The surface we are studying is an exposed β-strand with a helix on either side, on PTS sugar transporter subunit IIB from Cryobacterium. The strand offers backbone hydrogen bonds and small hydrophobic side chains, while the helices carry lysines and glutamates. Our binder is a 122-residue nanobody. Nothing here has been assayed: every structure and every effect on binding is a model's prediction.

Target sequence: MKIITTCGMGFGTSLMLLMELQSIGAKHGIAIEGEALDISSVHGQNCDAIFGSNEIVKSLDGITVPVVGIKNILDKAEIEAKLLELIKSTGSEKG

Starting nanobody: QVQLVESGGGSVQPGESLRLSCQASGRNSRFLAMAWYRQAPGKQRELVARITFTGGPKYGDSAWGRFTISRDNTRNTVYLQMTSLNVEDTAVYYCNGNPYLGDDDDDAYGYWGRGTQVTVSS

Computed backbone of the complex, before any changes:
């Protein structure tokens, strides 16, 4: 699963979010690949979903993949709950 | 490409029940959030209920205690069970599918159905 993170103008918070998503994914047996990008670089990227801070991702326009807003990027429980919503919605329909 | 089709609207008397359905279809139609909104004549459109993919519901003020939102992901369908209807519930009810999942009720990026009329009158 490829996820782009974008939390603002700096890469530090976007990278922290991506690393947390990858950590949670590994706990649930899911490999998460992706990139932390500045918001100006998000359009045109091939990905399965975009994560970022609520205010930043609400400014995105023309996005056709799922977009997940995070209120507090330090809240691991929030991040996990929302990642699980995405994972279940992507239709991994294993028997 | 995304299609949202509401059904189950109609005319009922006060105190009766209705069940609305909305089936989503098309590419990217497995929305992270689906919702029911309504708009009565002369009023602004308002949230009735919203539900996440895993079934976490949120209700607007007008619906709390009387309406139940539910979701069948195998049919890609969201339902609104309405009970104890009164005249104030008369409105067009709209289905919404939103690829955005966040902490506010922003519908700016969502997809809308055509709506189904619910009329409550004696």
């Amino acid at each position: 699963m490829k996820i782009i993170t974008t939390c603002g103008m700096g890469f530090g918070t976007s990278l922290m979010l991506l690393m947390e998503l990858q950590s949670i994914g590994a706990k649930h047996g899911i490999a998460i690949e992706g990139e932390a990008l500045d918001i100006s670089s998000v359009h045109g990227q091939n990905c399965d979903a975009i994560f970022g801070s609520n205010e930043i991702v609400k400014s995105l326009d023309g996005i056709t993949v799922p977009v997940v807003g995070i209120k507090n990027i330090l809240d691991k429980a929030e991040i996990e709950a929302k990642l699980l919503e995405l994972i279940k919605s992507t239709g991994s329909e294993k028997g | 490409q995304v299609q949202l089709v509401e059904s189950g609207g109609g005319s009922v008397q006060p105190g009766e029940s209705l069940r609305l359905s909305c089936q989503a279809s098309g590419r990217n139609s497995r929305f992270l959030a689906m919702a029911w909104y309504r708009q009565a004549p002369g009023k602004q459109r308002e949230l009735v209920a919203r539900i996440t993919f895993t079934g976490g519901p949120k209700y607007g003020d007008s619906a709390w205690g009387r309406f139940t939102i539910s979701r069948d992901n195998t049919r890609n369908t969201v339902y609104l069970q309405m009970t104890s209807l009164n005249v104030e519930d008369t409105a067009v009810y709209y289905c919404n599918g939103n690829p955005y999942l966040g902490d506010d009720d922003d519908d700016a990026y969502g997809y809308w159905g055509r709506g189904t009329q619910v009329t409550v009158s004696s």

Numbering runs sequentially along each chain, without an antibody scheme. At the start, the binder's CDR3 loop pairs its backbone with target Val67 and Gly69 in the strand. CDR2 hydrogen-bonds to target Glu85 on one helix, and CDR1 lies nearby. Each design is made from, and compared with, the best one so far, which we call the parent sequence.

We begin with binder Asp106 to Ser in CDR3, where the aspartate only grazes target Lys58. In this variant, the binder's predicted hold on the target is about the same. Serine finds no stable partner, so presumably little is lost or gained. The parent sequence stays.

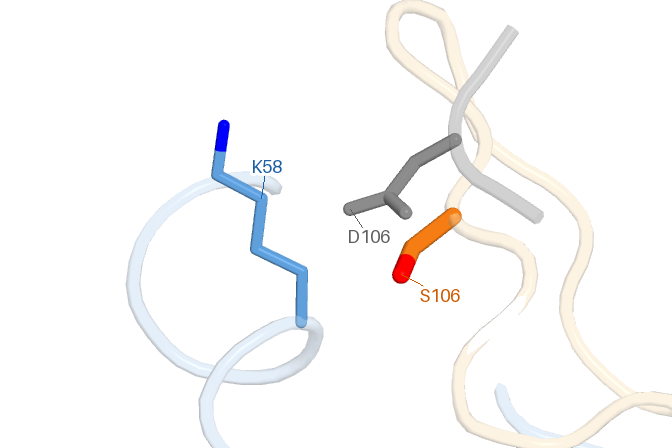
Binder Asp106 to Ser near target Lys58, with the old side chain in gray, the new one in orange and the target in blue. Throughout, dashed lines are the polar contacts of just the one model drawn; the text counts only contacts that most of the models share.

The next design combines binder Thr54 to Leu in CDR2 with Pro99 to Leu in CDR3. The threonine hydrogen-bonds to target Glu85 through both side chain and backbone, and the proline pairs its backbone with target Val67. Against the target, this variant is predicted to perform better than the parent sequence. The backbone bonds survive, while Leu54 lies against target Leu84, Glu85 and Lys88, and Leu99 against target Thr64 and Val65. Added nonpolar contact plausibly outweighs the lost hydroxyl, though we cannot divide the credit. Both substitutions carry forward.

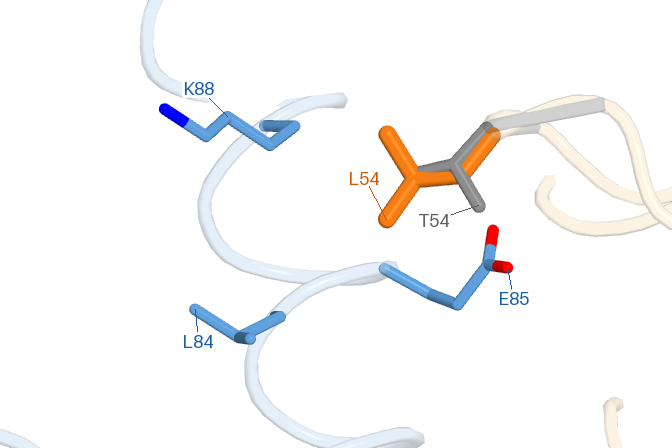
Binder Thr54 to Leu, with target Leu84, Glu85 and Lys88.

Let's talk about binder Leu99 to Glu with Tyr100 to Arg. Leu99 has the contacts just described, and its CDR3 neighbor Tyr100 hydrogen-bonds to target Asn54 while resting on Val57, Lys58 and Val67. The pair hurts predicted binding. Glu99 loses the packing and the backbone pairing, and Arg100 bonds to the backbone of target Val57 and Leu60 instead of Asn54. Charged groups may suit this partly hydrophobic patch poorly. Neither is kept.

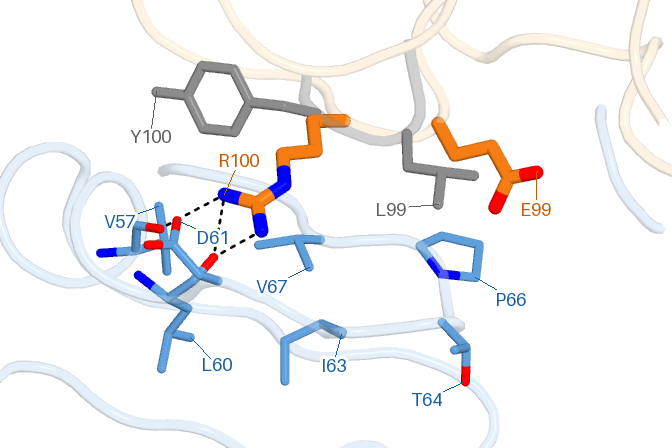
Binder Leu99 to Glu and Tyr100 to Arg, with target Val57, Leu60, Thr64 and Val67.

Now take binder Asn28 to Gln in CDR1, Leu54 to Phe in CDR2, and Gly102 to Arg and Asp103 to Lys in CDR3. Asn28 and Gly102 make only glancing contact, Leu54 sits on the helix around target Glu85, and Asp103 forms a salt bridge with target Lys82. Here's the takeaway: predicted binding deteriorates sharply. No reliable pose emerges, so we cannot read new contacts. Repulsion between the added positive charges and the target's lysines is one possibility. We keep the parent sequence.

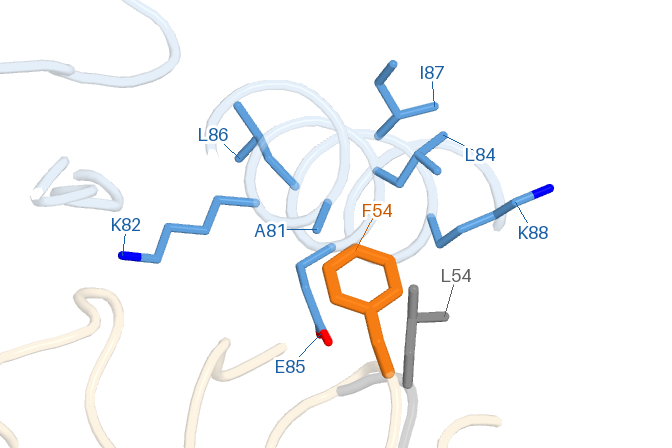
Binder Leu54 to Phe, laid onto the parent's pose beside target Leu84, Glu85 and Lys88.

Another design changes binder Ala33 to Thr in CDR1, along with Asp103 to Glu, Ala108 to Ile and Tyr109 to Gly in CDR3. Neither alanine has a lasting contact. Asp103 meets target Lys71 and Lys82, while Tyr109 touches target Lys58 and bonds to the backbone of Leu60. Relative to the parent sequence, these substitutions strengthen the modelled association. Glu103 keeps the salt bridge and adds packing and a backbone hydrogen bond with target Asn54, while the other new residues make no steady contact. Glutamate's longer reach may help, but its effect is not isolated. All four enter the parent sequence.

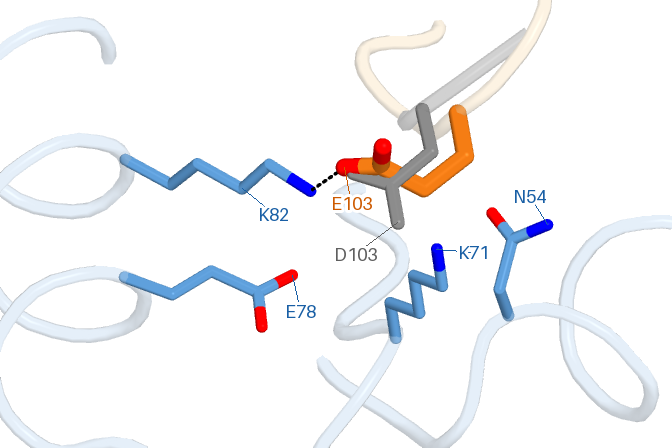
Binder Asp103 to Glu, with target Asn54, Lys71, Glu78 and Lys82.

Consider binder Tyr100 to Asp with Gly102 to Phe. The tyrosine bonds to target Asn54 and rests on Lys58 and Val67, and the glycine skims target Asn54, Gly69 and Lys82. The pair is expected to impair binding severely. Asp100 bonds to the backbone of target Val67, and Phe102 covers much of the tyrosine's former site, but binder Leu99 loses its strand pairing. The new contacts may come at the price of a distorted loop, and the design is dropped.

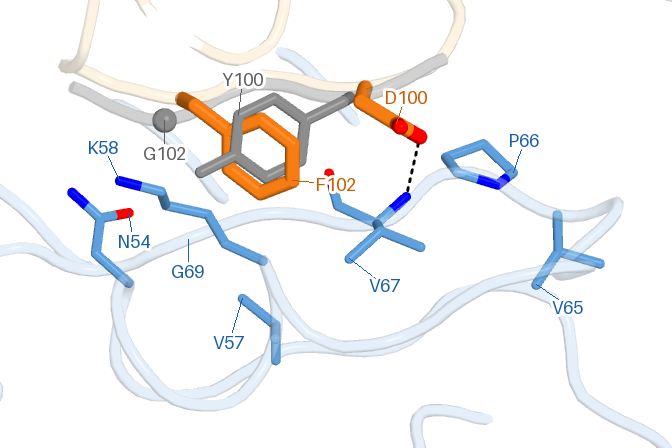
Binder Tyr100 to Asp and Gly102 to Phe, with target Asn54, Val57, Lys58, Val67 and Gly69.

Binder Tyr100 to Ser with Asp106 to Glu replaces the same tyrosine, plus an aspartate that now has no regular partner. In this variant, the binder's computed hold is far weaker. Glu106 gains a salt bridge with target Lys58, but Ser100 touches only target Val67, and neither it nor binder Glu103 bonds to target Asn54. Apparently a surface salt bridge cannot repay those losses. The parent sequence stands.

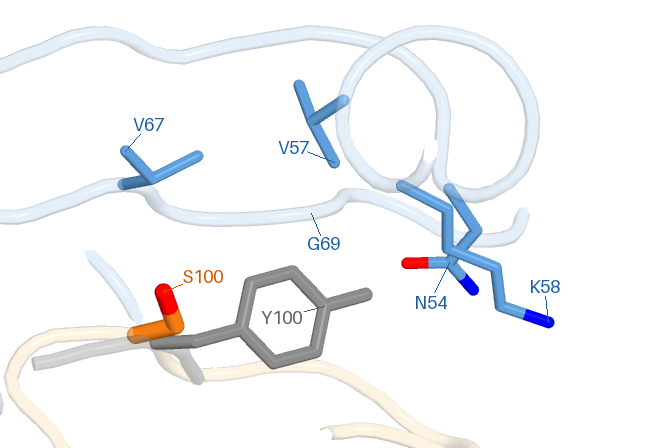
Binder Tyr100 to Ser, with target Asn54, Lys58 and Val67.

Next come binder Arg30 to Lys and Leu32 to Asp in CDR1, Thr52 to Gly in CDR2, and Tyr100 to Phe. Arg30 bonds to the backbone of target Ser89, Thr52 to target Glu85 and Tyr100 to target Asn54, while Leu32 sits loosely between the target's strand and helix. This variant is predicted to perform far worse than the parent sequence, and is discarded. It has no trustworthy pose, so we can only suspect the removed hydroxyls, or an acid placed near target Glu85.

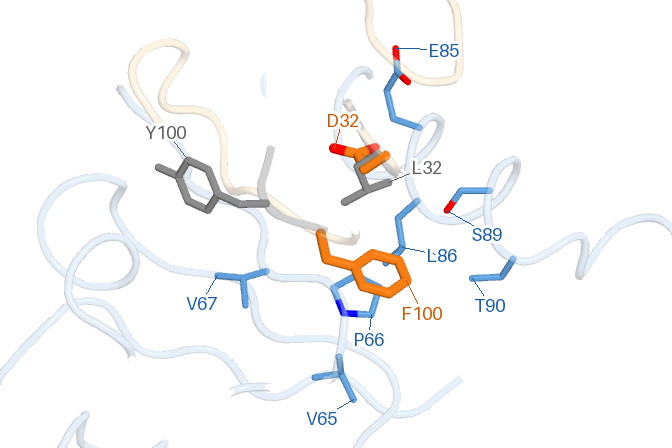
Binder Tyr100 to Phe and Leu32 to Asp, laid onto the parent's pose with target Pro66, Val67, Glu85 and Ser89.

Let's turn to binder Tyr100 to Arg with Gly102 to Pro, again replacing residues that face target Asn54. Together they hurt modelled binding. Arg100 once more reaches the backbone of target Val57 and Leu60, and Pro102 makes no stable contact. Binder Leu101 loses its backbone bond to target Gly69, as does binder Glu103 to target Asn54. Proline's rigid ring may disturb the pairing, although arginine could share the blame. Neither carries forward.

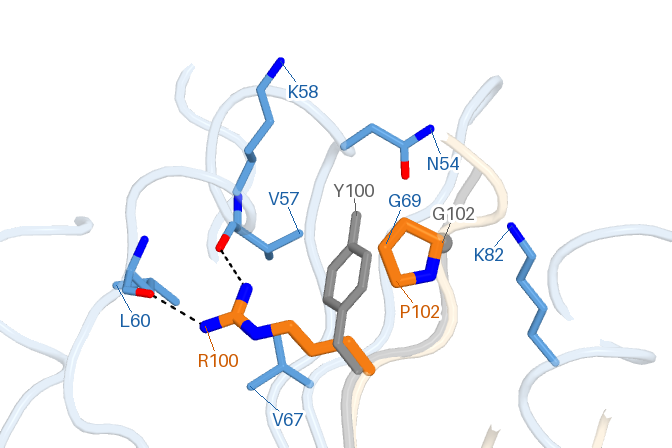
Binder Tyr100 to Arg and Gly102 to Pro, with target Asn54, Val57, Leu60, Val67 and Gly69.

Binder Asp106 to Ser now returns, in a parent sequence whose aspartate makes no steady contact. The takeaway this time is that predicted binding improves. Ser106 hydrogen-bonds to the backbone of target Lys58, binder Asp104 gains a bond to target Asn54, and binder Leu101 settles against target Val68, though some packing elsewhere is lost. This substitution was neutral earlier, so the intervening changes may have positioned the loop to use the hydroxyl. Ser106 joins the parent sequence.

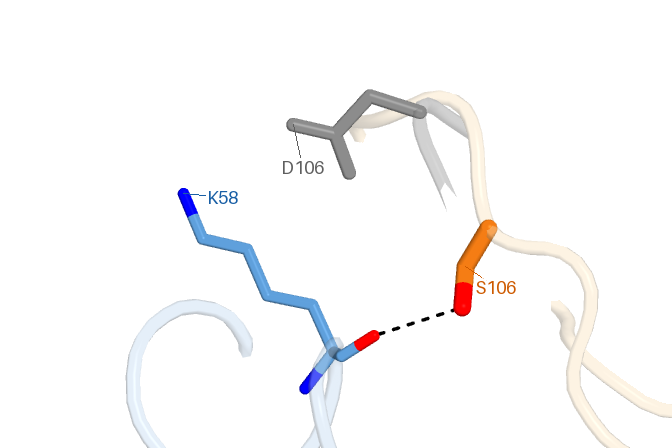
Binder Asp106 to Ser near target Lys58, with the old binder laid onto the new pose.

The following design pairs binder Phe53 to Asn in CDR2 with Gly102 to Ser. The phenylalanine lies on target Lys88 and Ser89 and bonds through its backbone to Glu85, while the glycine makes only light contact. Relative to the parent sequence, the pair greatly weakens the predicted association. Asn53 adds a hydrogen bond to target Glu85, but binder Thr52 loses its own. Ser102 hardly engages, and binder Tyr100 loses its bond to target Asn54. Losing the ring or crowding CDR3 could each be responsible, and neither substitution is kept.

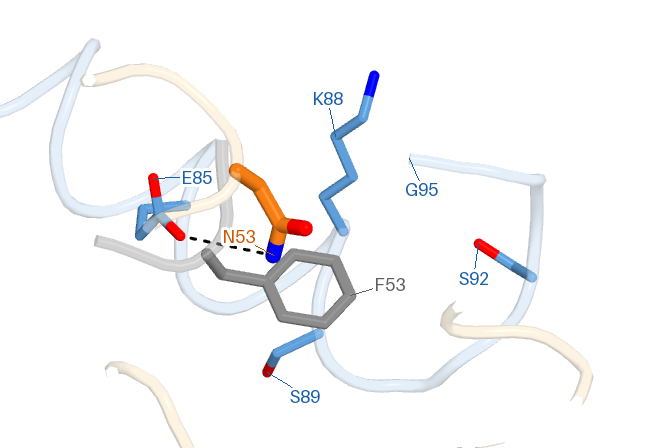
Binder Phe53 to Asn, with target Glu85, Lys88 and Ser89.

Binder Tyr100 to Trp is made alone. Here the tyrosine bonds to target Asn54 and leans on Lys58. The substitution probably impairs binding, according to the prediction. Tryptophan spreads over target Asn54, Val57, Lys58, Val67 and Gly69, but lacks the hydrogen bond. This suggests that a well-placed hydroxyl is worth more here than extra contact area. Tyrosine stays.

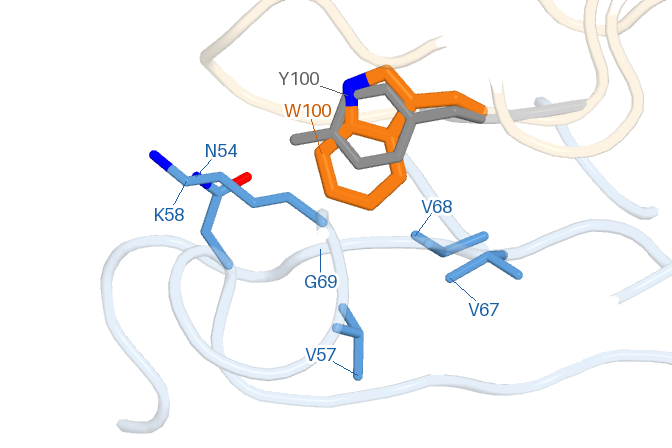
Binder Tyr100 to Trp, with target Asn54, Val57, Lys58, Val67 and Gly69.

Binder Gly109 to Trp replaces a residue that just brushes target Ile63. In this variant, the binder's predicted hold is weaker. The indole contacts target Leu60 and Val67, but the hydrogen bonds from binder Asp104 to target Asn54 and from binder Ser106 to target Lys58 disappear. Bulk here may displace the preceding stretch of loop, which would also fit Ser106 doing nothing while position 109 was tyrosine. We keep glycine.

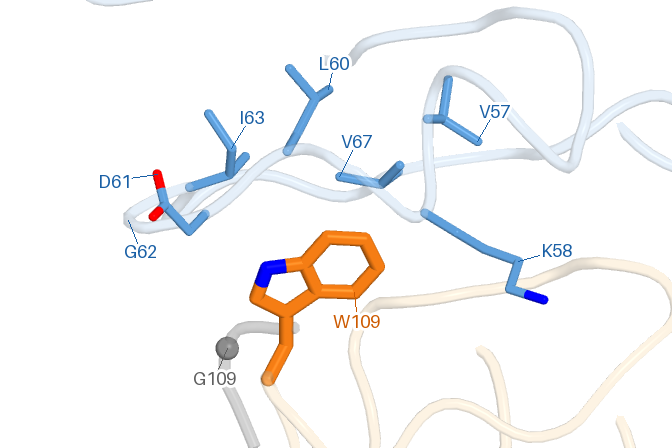
Binder Gly109 to Trp, with target Lys58, Leu60, Ile63 and Val67.

Binder Leu99 to Ile exchanges isomers at a residue that touches target Val65 and pairs with Val67. Against the target, the variant is computed to perform worse than the parent sequence. Isoleucine keeps the backbone bond and contacts target Thr64, Val65 and Pro66, so the contacts do not readily explain the result. Branching nearer the backbone might strain the loop. Leucine is retained.

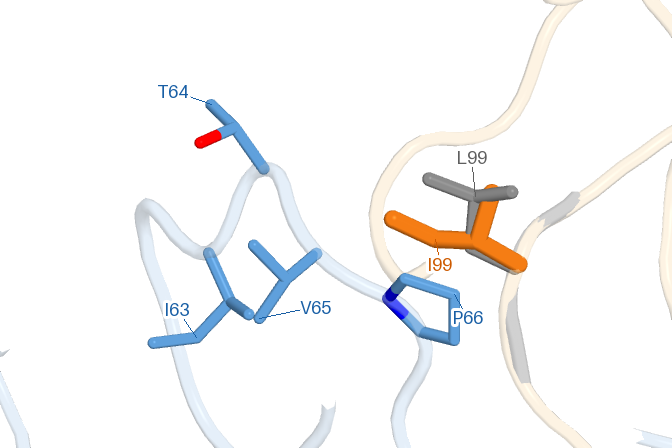
Binder Leu99 to Ile, with target Ile63, Thr64, Val65 and Pro66.

Let's look at binder Leu32 to Arg with Leu101 to Phe. Leu32 rests on target Pro66, while Leu101 pairs with the target's strand and tucks against its Val68, Lys82 and Glu85. The combination badly hurts predicted binding. Arg32 forms a salt bridge with target Glu85, and Phe101 keeps the pairing while reaching target Leu86 and Ser89. However, binder Thr52, Phe53 and Leu54 all lose their hydrogen bonds to that glutamate. Either larger residue may be displacing CDR2, and the design is set aside.

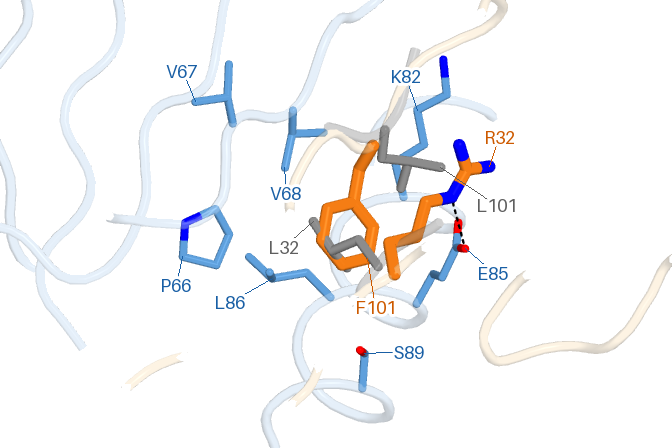
Binder Leu32 to Arg and Leu101 to Phe, with target Pro66, Val68, Glu85, Leu86 and Ser89.

Now consider binder Arg30 to Lys with Ile108 to Leu. The arginine lightly touches target Lys88, Ser89 and Glu93, and the isoleucine has come to rest on target Ile63 and Val67. The takeaway is that computed binding deteriorates. Lys30 contacts target Glu93, Leu108 trades target Ile63 for Leu60, and binder Leu101 loses its packing with target Val68. A poorer hydrophobic fit is possible, but the contacts give no clear cause. The parent sequence is unchanged.

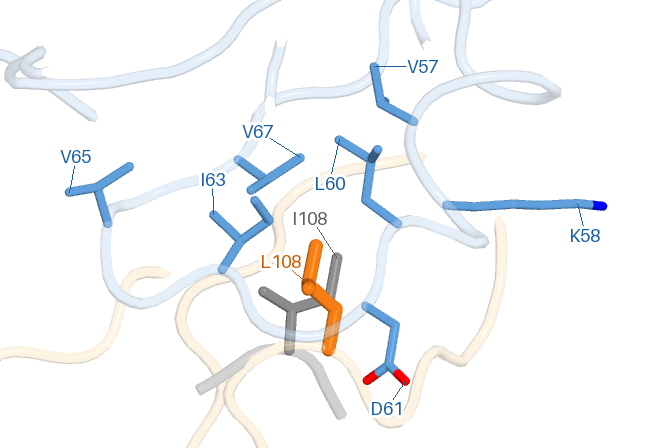
Binder Ile108 to Leu, with target Leu60, Ile63 and Val67.

The best design overall carries Ala33 to Thr, Thr54 to Leu, Pro99 to Leu, Asp103 to Glu, Asp106 to Ser, Ala108 to Ile and Tyr109 to Gly. It is predicted to bind far better than the starting nanobody, with a confidently modelled interface.

Its sequence: QVQLVESGGGSVQPGESLRLSCQASGRNSRFLTMAWYRQAPGKQRELVARITFLGGPKYGDSAWGRFTISRDNTRNTVYLQMTSLNVEDTAVYYCNGNLYLGEDDSDIGGYWGRGTQVTVSS

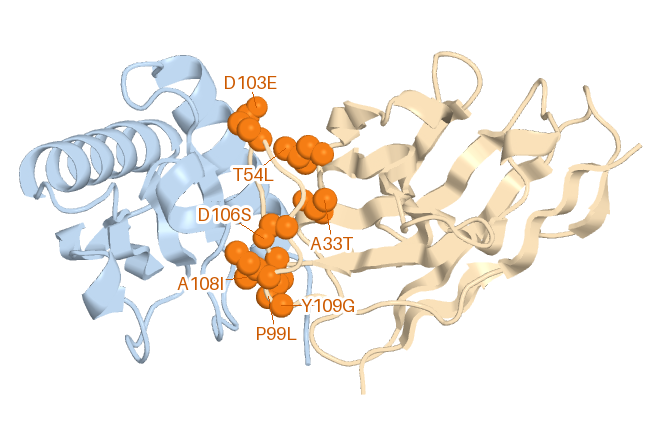
The whole final complex, with the target in pale blue, the binder in pale orange and side chains that differ from the start as orange spheres.

What does this target want from a binder? The predictions favor a CDR3 whose backbone pairs with target Val67 and Gly69, with leucines at binder positions 99 and 101. They favor tyrosine at binder position 100, bonded to target Asn54, and acids at binder positions 103 and 104, facing target Lys82 and Lys58. In that setting, the preferred loop continues with serine at 106, a hydrophobic isoleucine at 108 and glycine at 109. In CDR2, they favor Thr52 and the backbones of Phe53 and Leu54 bonding to target Glu85, with those nonpolar side chains against target Lys88.

The predictions argue against replacing binder Tyr100 or Gly102, although the glycine is never changed alone. They also disfavor bulk or charge that gains a new contact at the expense of the strand pairing or the hydrogen bonds to target Asn54 and Glu85.